# Substitutions in a minibinder directed at a Parcubacteria Hit protein

A helical methionine, flanked by a phenylalanine and an aspartate, marks one end of the binding site on Hit, a histidine triad domain-containing protein from the Parcubacteria group. From there the site extends across a second helix and along the edge of a β-strand. All structures and binding effects described here are model predictions, not experimental findings.

Target sequence: MDCIFCKIIRGEEPASMVYEDEMVLGFMTPHQFHEGMCLVTSKQHIDHFMDLPEDVAVRIIQTAQKIAKNIMREFQPQRVGYVVAGFGVLHAHLNIVSMKCRHDITSKHFAYMGDNGEFQFSESHLPTAARAELDQLAARIKV

Starting sequence of the 66-residue binder: DVLIEIEIDTDDTLEEAFKKFLRLAKEIKKAAEENGYVLVDYRFYVDKDDDDNIDALAIFELRRKR

Predicted structure:
């Protein structure tokens, strides 16, 4: 399967890395609505988070907490949130959310008025940060 | 579709909250399949501040197979 996370893991697509070990990989997400947004994924392609081997899931969570401490130090958000979402990229991962307010974890930034006048919820309207910016942010929170 | 929302008790560590979510998600997926449903979406939201206060919410979406 040509999963984008698998390509990143194999070095076939660029990413701004914040962590790597034998089980997991952490890298910056393209939408930086608050500095430090990133994710940790299993290197093994497993679709659903609940299907991860327990040791891999624990490693993801432990890694996310280490990254979150660096996010708190570097960017002083109100807090860091953690989100499992069952859709999008079908490769188990944990999103690490830099929060300026409580609603940041429920993705209030994804709401926008579509061309037809209806509210929509998507990341497609959000700007994508440049690679150089992502690399600089990653260097600040790298574990 | 059927939505199940569950608040996870917040006096646990973040790791224990995730372990509870993983166990719950497996049980819900199994029970759903045994009763003619499929798990079509899930979300787990958790935050933790410097004082170790944890708020955690799990949401599961089920769809009848037929």

The binder's first helix lies against target Phe49, Met50 and Ile61, while its second strand forms backbone hydrogen bonds with target Val80, Tyr82, Val84 and Gly86. Every substitution is in the binder, and each design is compared with the parent sequence, meaning the best one up to that point.

## Tyr42Leu

Binder Tyr42, on the second strand, hydrogen bonds to target His48 and to the backbones of Phe49 and Gly86, and it also rests against Met50 and Val84. Under the Tyr42Leu variant, interaction with the target is predicted to be strongly disfavored, and the parent sequence is kept. The model cannot place the variant reliably. Leucine lacks both the hydroxyl and the broad ring, so it probably cannot serve this partly polar, partly hydrophobic spot.

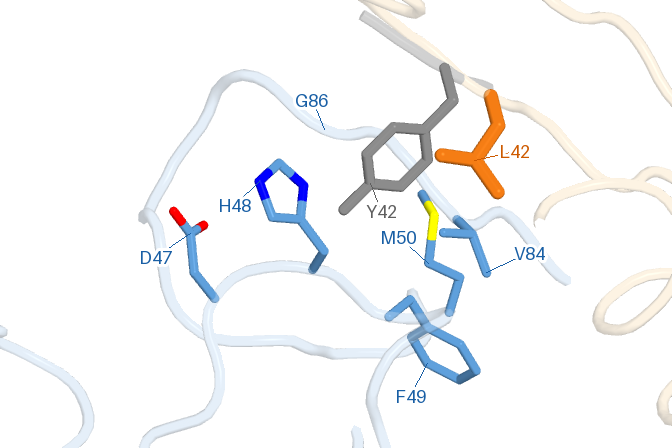
Tyr42Leu near target His48, Phe49, Met50, Val84 and Gly86, with the old side chain in gray, the new one in orange and target residues in blue. In every panel, a dashed line is a polar contact in that particular model; a bond that most other predictions lack is treated as absent in the text.

## Leu22Phe

Binder Leu22, on the first helix, contacts target Phe49 and Met50. The model says Leu22Phe weakens the interface, and it is not retained. The new ring keeps both partners and reaches target Ala57, but binder Phe18 loses target Phe49 and picks up Val84. A rigid ring here may crowd its neighbor on the helix.

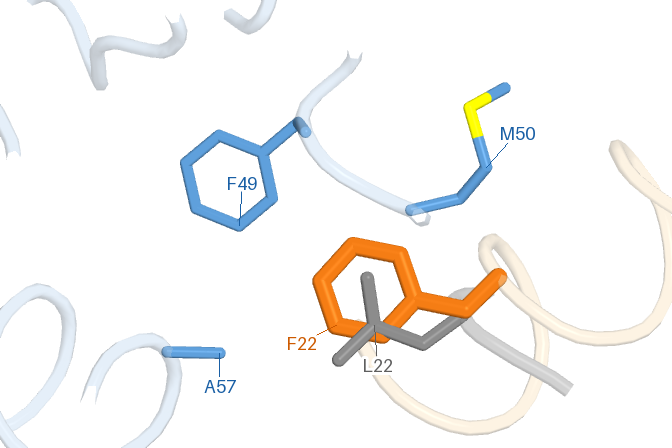
Leu22Phe beside target Phe49, Met50 and Ala57.

## Val46Ala

Binder Val46 pairs its backbone with target Tyr82 and leans against the same residue. For Val46Ala, the prediction is a probable improvement, and this design becomes the parent sequence. Alanine keeps the backbone bond but gives up the side-chain contact. Elsewhere, binder Glu15 gains target Ile61 and Asp47 gains target Met99, while binder Leu22 loses target Met50. The smaller side chain may let the binder settle differently against the target.

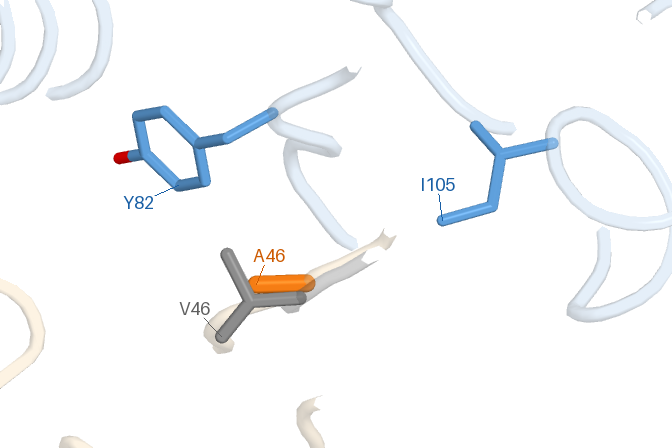
Val46Ala with target Tyr82 and Ile105.

## Phe18Lys

Binder Phe18 projects from the helix among target Phe49, Ala57, Ile61 and Val84. With Phe18Lys, interaction is expected to be heavily disfavored, so the parent sequence stands. No dependable binding arrangement emerges. The likely cost is twofold: a large nonpolar ring is removed, and a charge enters a hydrophobic pocket.

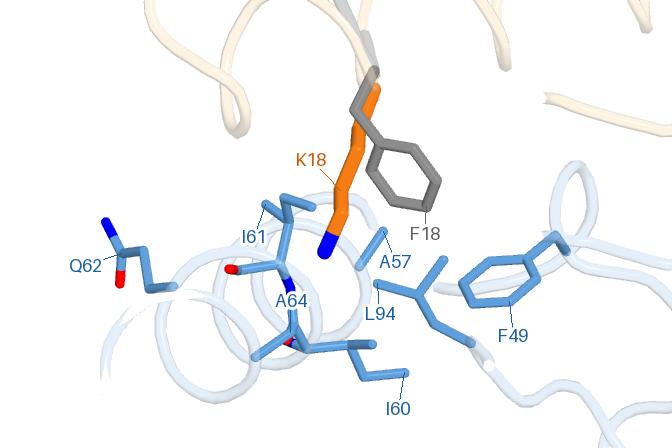
Phe18Lys, laid onto the earlier design's pose, among target Phe49, Ala57, Ile61 and Leu94.

## Glu15Asn

Binder Glu15, a helical turn earlier, lies against target Ile61 and Gln62. The model indicates that Glu15Asn greatly weakens the interface, and it is discarded. The position of the bound variant is uncertain. Asparagine is shorter, uncharged and less suited to a helix, any of which could matter; the modest original contacts do not explain so large an effect.

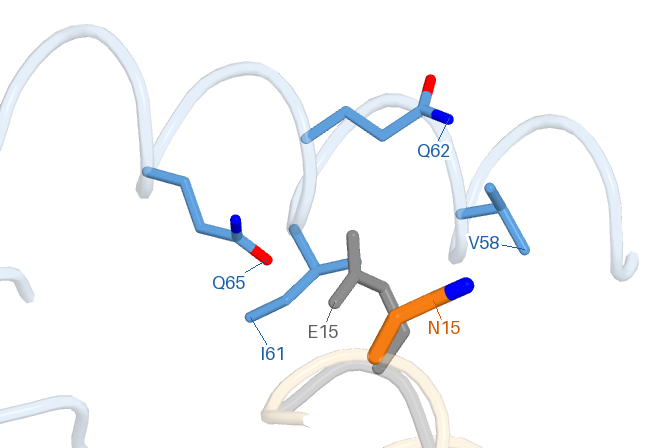
Glu15Asn facing target Val58, Ile61, Gln62 and Gln65.

## Asp49Asn

Binder Asp49, at the end of the second strand, forms a salt bridge with target Arg79. Asp49Asn is computed to be a probable impairment and is not carried forward. Asparagine only grazes the arginine, and binder Lys48 loses its hydrogen bonds to target Gln65 and Val80. Because the two side chains are nearly the same size, the lost charge is the likely cause.

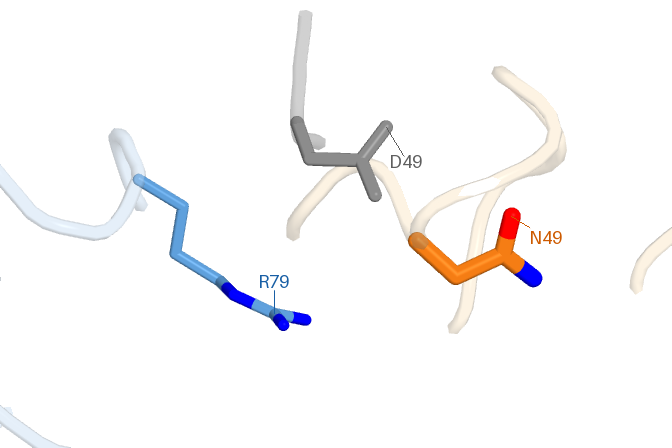
Asp49Asn and target Arg79, with the old binder laid onto the new pose.

## Asn53Glu

Binder Asn53, on the third strand, makes a hydrogen bond to target Arg79 through its backbone. Under the Asn53Glu variant, predicted interaction is essentially unaffected, and the parent sequence remains. Glutamate makes the same bond and adds no salt bridge. A backbone contact plausibly depends little on which side chain is attached.

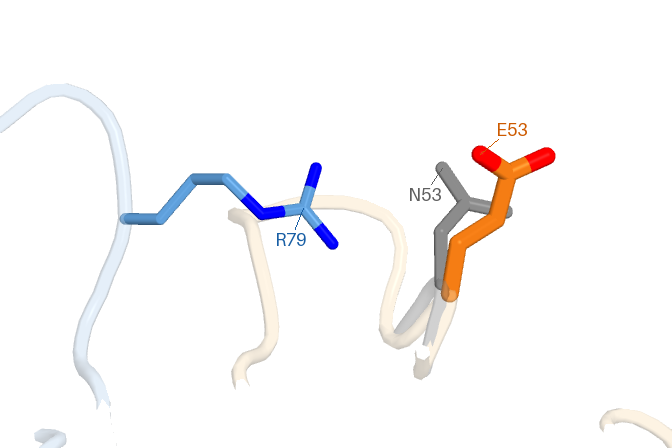
Asn53Glu next to target Arg79.

## Asp41Trp/Tyr45Met

On the second strand, binder Asp41 only brushes target Gly86 and Phe87, while Tyr45 covers target Val83 and Ile105. The model says Asp41Trp/Tyr45Met weakens the interface, and neither substitution is kept. Methionine retains the tyrosine's partners, and tryptophan makes only slight contact with target Ala85 and Phe87. The large indole appears to find no pocket, but the decline cannot be assigned to either change alone.

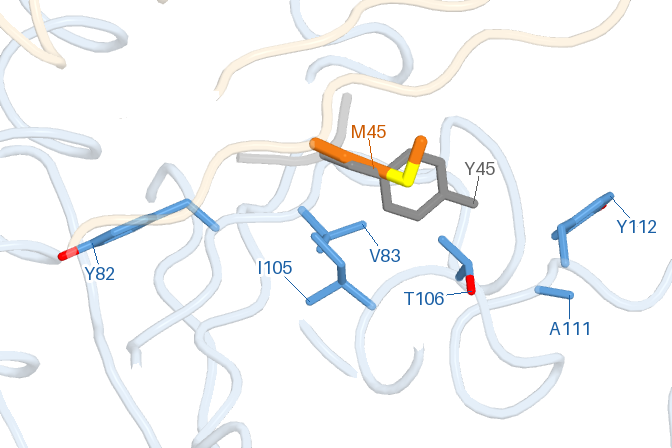
Tyr45Met with target Val83, Ile105 and Thr106.

## Lys29Arg/Asp47Tyr

Binder Lys29, on the helix, has no persistent target contact in the parent sequence. Binder Asp47, on the second strand, touches target Met99 and forms salt bridges with Arg79 and Arg102. The model rates Lys29Arg/Asp47Tyr a probable improvement, and both substitutions enter the parent sequence.

Arg29 lies along target Met50 and forms a salt bridge with Asp51. Tyr47 contacts target Arg79, Met99 and Arg102, hydrogen bonding to the last. Binder Asp50 gains a salt bridge to target Arg79, and binder Lys48 exchanges its bonds to target Gln65 and Val80 for a backbone bond to Arg79. Arginine's reach and the affinity of aromatic rings for arginine side chains could each contribute, but their effects are not separated.

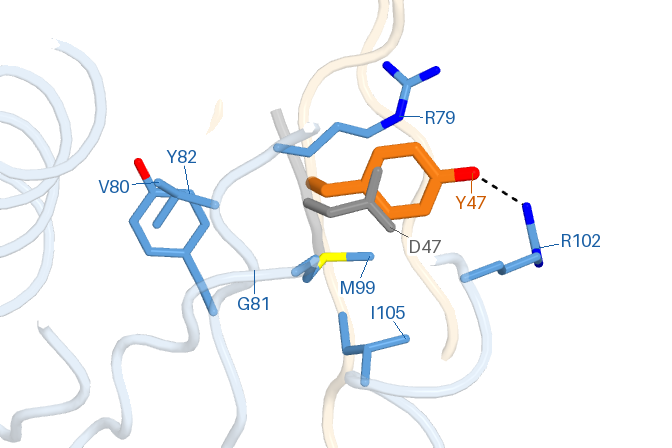
Asp47Tyr among target Arg79, Met99 and Arg102.

## Leu22Met

In the current parent sequence, binder Leu22 contacts only target Phe49. Under the Leu22Met variant, interaction is predicted to be favored, and the substitution is carried forward. Methionine spans target Phe49, Met50 and Ala57. Binder Phe18 trades target Ala57 for Tyr82 and Leu94, and binder Glu15 gains a hydrogen bond to target Gln65, although binder Tyr47 loses target Met99.

Phenylalanine at position 22 reaches the same residues as methionine, so reach alone is not the explanation. A flexible, unbranched chain probably fills the space while leaving binder Phe18 well seated.

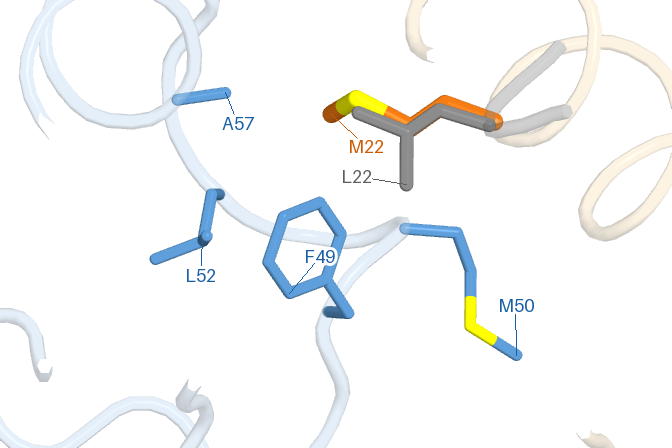
Leu22Met against target Phe49, Met50, Leu52 and Ala57.

## Ala25Leu/Asp50Thr

Binder Ala25 sits on the helix against target Met50, and binder Asp50, in a loop, forms a salt bridge with target Arg79. The model says Ala25Leu/Asp50Thr severely weakens the interface, so the parent sequence is unchanged. Leucine still meets target Met50, but threonine scarcely reaches Arg79. Binder Phe18 loses target Tyr82 and Leu94, and binder Glu15 loses its bond to target Gln65. Added bulk may displace the helix, the missing charge may loosen the loop, or both may apply.

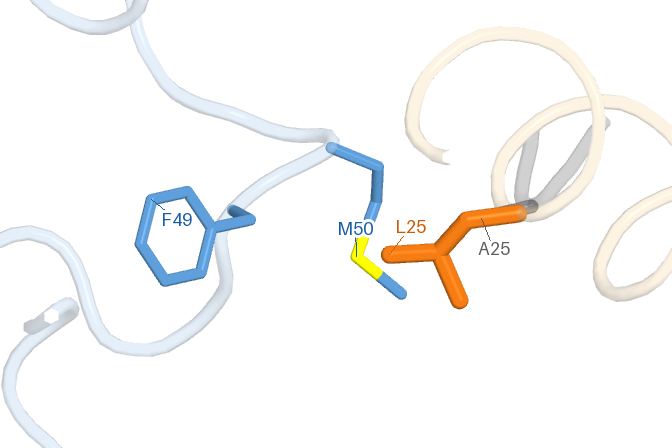
Ala25Leu beside target Phe49 and Met50.

## Tyr45Ser

Binder Tyr45 now lies across target Val83, Ile105 and Thr106. Tyr45Ser is predicted to be a probable wash and is not adopted. Serine keeps only Ile105, while binder Arg43 picks up target Val83 and Tyr47 regains target Met99. The ring therefore seems dispensable, perhaps because neighbors on the strand compensate.

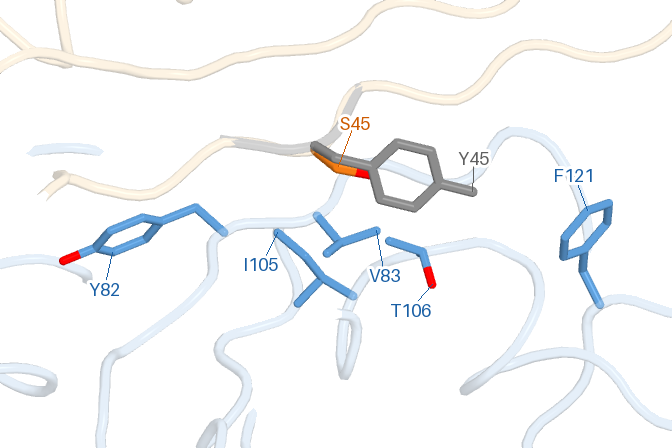
Tyr45Ser near target Val83, Ile105 and Thr106.

## Tyr47Pro

Binder Tyr47 rests against target Arg79. With Tyr47Pro, modeled interaction is strongly disfavored, and the tyrosine stays. Proline makes only glancing contacts, binder Lys48 loses its bonds to target Gln65 and Arg79, and binder Glu15 also loses target Gln65. Proline lacks an amide hydrogen and restricts the backbone, so it probably distorts the strand as well as removing the aromatic contact.

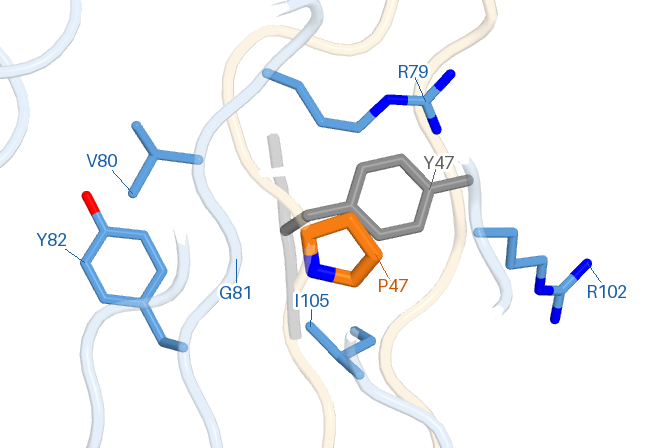
Tyr47Pro near target Arg79, Val80, Gly81 and Ile105.

## Arg43Gly/Phe44Leu

Binder Arg43 contacts target Ala85 and Phe121, and binder Phe44 meets target Val84 through both backbone and side chain. The model says Arg43Gly/Phe44Leu leaves the interface about as strong as before, and the parent sequence is retained. Glycine gives up the arginine's contacts, whereas leucine preserves both interactions with Val84. Binder Met22 gains target Leu52 and Asp41 gains target Phe87. Preserved strand pairing may account for the tolerance, although opposing effects could also cancel.

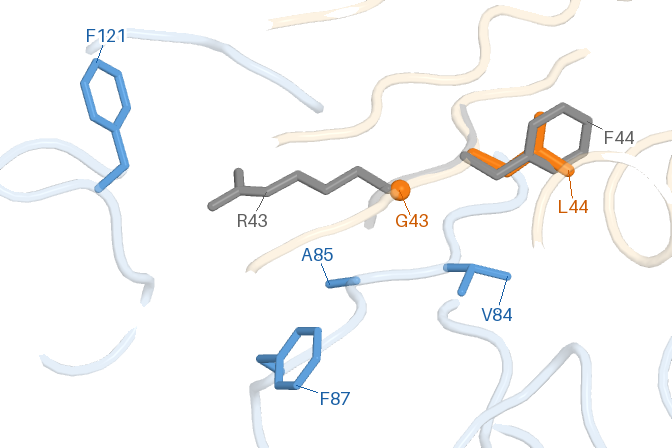
Arg43Gly/Phe44Leu with target Val84, Ala85, Phe87 and Phe121.

## Lys19Arg

Binder Lys19, on the helix, lies against target Glu54 and forms a salt bridge with it. For Lys19Arg, the prediction is probably no net change, and lysine is kept. Arginine maintains the salt bridge with less side-chain packing, suggesting that either positive residue serves here.

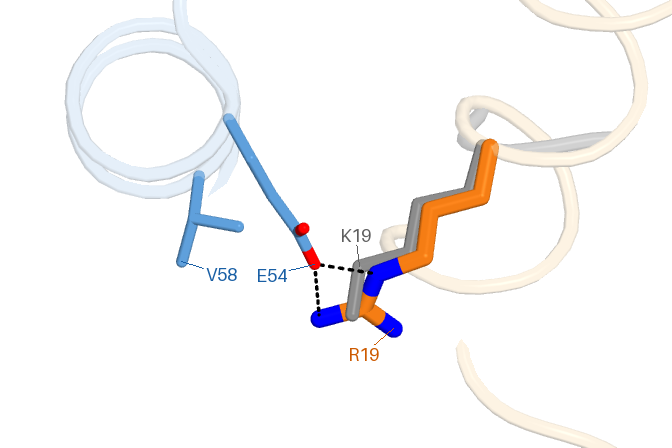
Lys19Arg facing target Glu54 and Val58.

## Tyr45Phe

Binder Tyr45 still contacts target Val83, Ile105 and Thr106. Under the Tyr45Phe variant, interaction is expected to be largely unaffected, and the parent sequence stands. Phenylalanine touches the same residues, so the hydroxyl appears unnecessary. Together with the serine result, this suggests a permissive position.

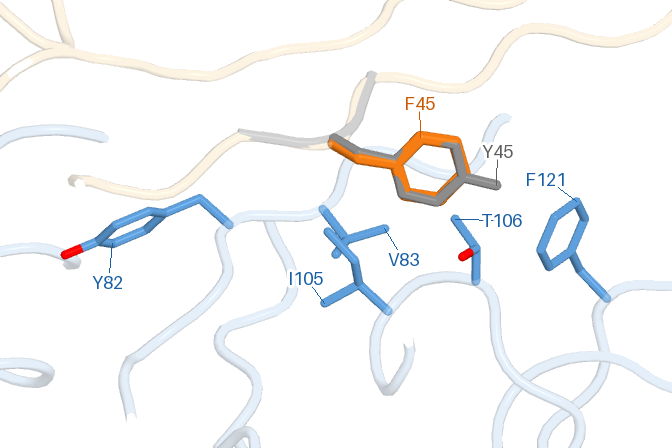
Tyr45Phe over target Val83, Ile105 and Thr106.

## Phe18His

Binder Phe18 is now enclosed by target Phe49, Ile61, Tyr82 and Leu94. The model says Phe18His greatly weakens the interface, and it is rejected. Histidine keeps Phe49 and Ile61 and touches Ala57, but it no longer reaches Tyr82 or Leu94. As with lysine, a polar side chain seems ill suited to this pocket, even when it is aromatic.

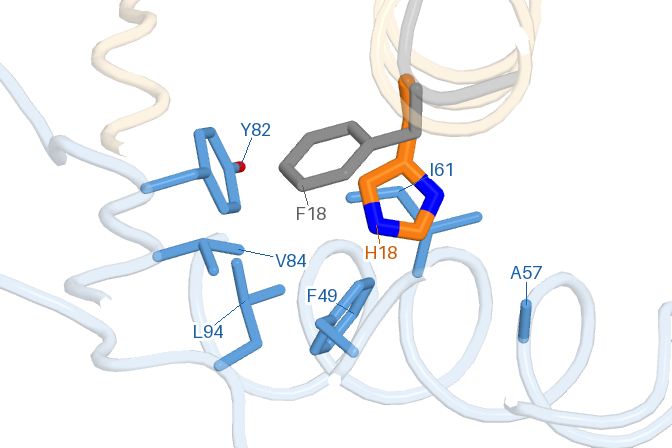
Phe18His among target Phe49, Ala57, Ile61, Tyr82 and Leu94.

## The final design and the requirements of the site

The best design overall carries Leu22Met/Lys29Arg/Val46Ala/Asp47Tyr. It is predicted to bind far better than the starting design, and its interface is modeled with confidence.

Final sequence: DVLIEIEIDTDDTLEEAFKKFMRLAKEIRKAAEENGYVLVDYRFYAYKDDDDNIDALAIFELRRKR

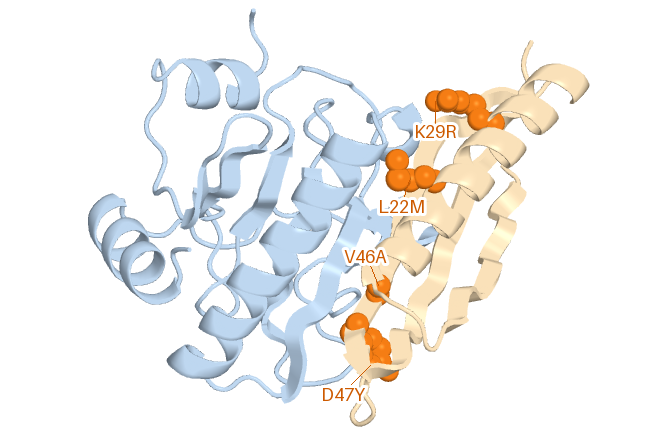
The final complex, with the target in pale blue, the binder in pale orange and the side chains that differ from the start as orange spheres.

The predictions favor a binder that pairs a strand with target Tyr82, Val84 and Gly86 and fills the adjacent hydrophobic surface from a helix. They place particular weight on a large nonpolar ring at binder position 18, in the pocket formed by target Phe49, Ile61, Tyr82 and Leu94, and on tyrosine at binder position 42, bonded to target His48. Flexible methionine is preferred at binder position 22, small alanine at 46, and glutamate over asparagine at 15.

Around this core, the predictions favor an acidic binder residue near target Arg79 and, as a pair, binder Arg29 near target Asp51 with binder Tyr47 near target Arg79. Binder positions 45 and 53 tolerate the single substitutions tested, position 19 accepts either lysine or arginine, and positions 43 and 44 tolerate a joint change.

The predictions argue against polar or charged residues at binder position 18, leucine at 42, a rigid ring at 22 and proline at 47. They also disfavor Asp41Trp/Tyr45Met and Ala25Leu/Asp50Thr, although the responsible substitution in each pair remains unresolved.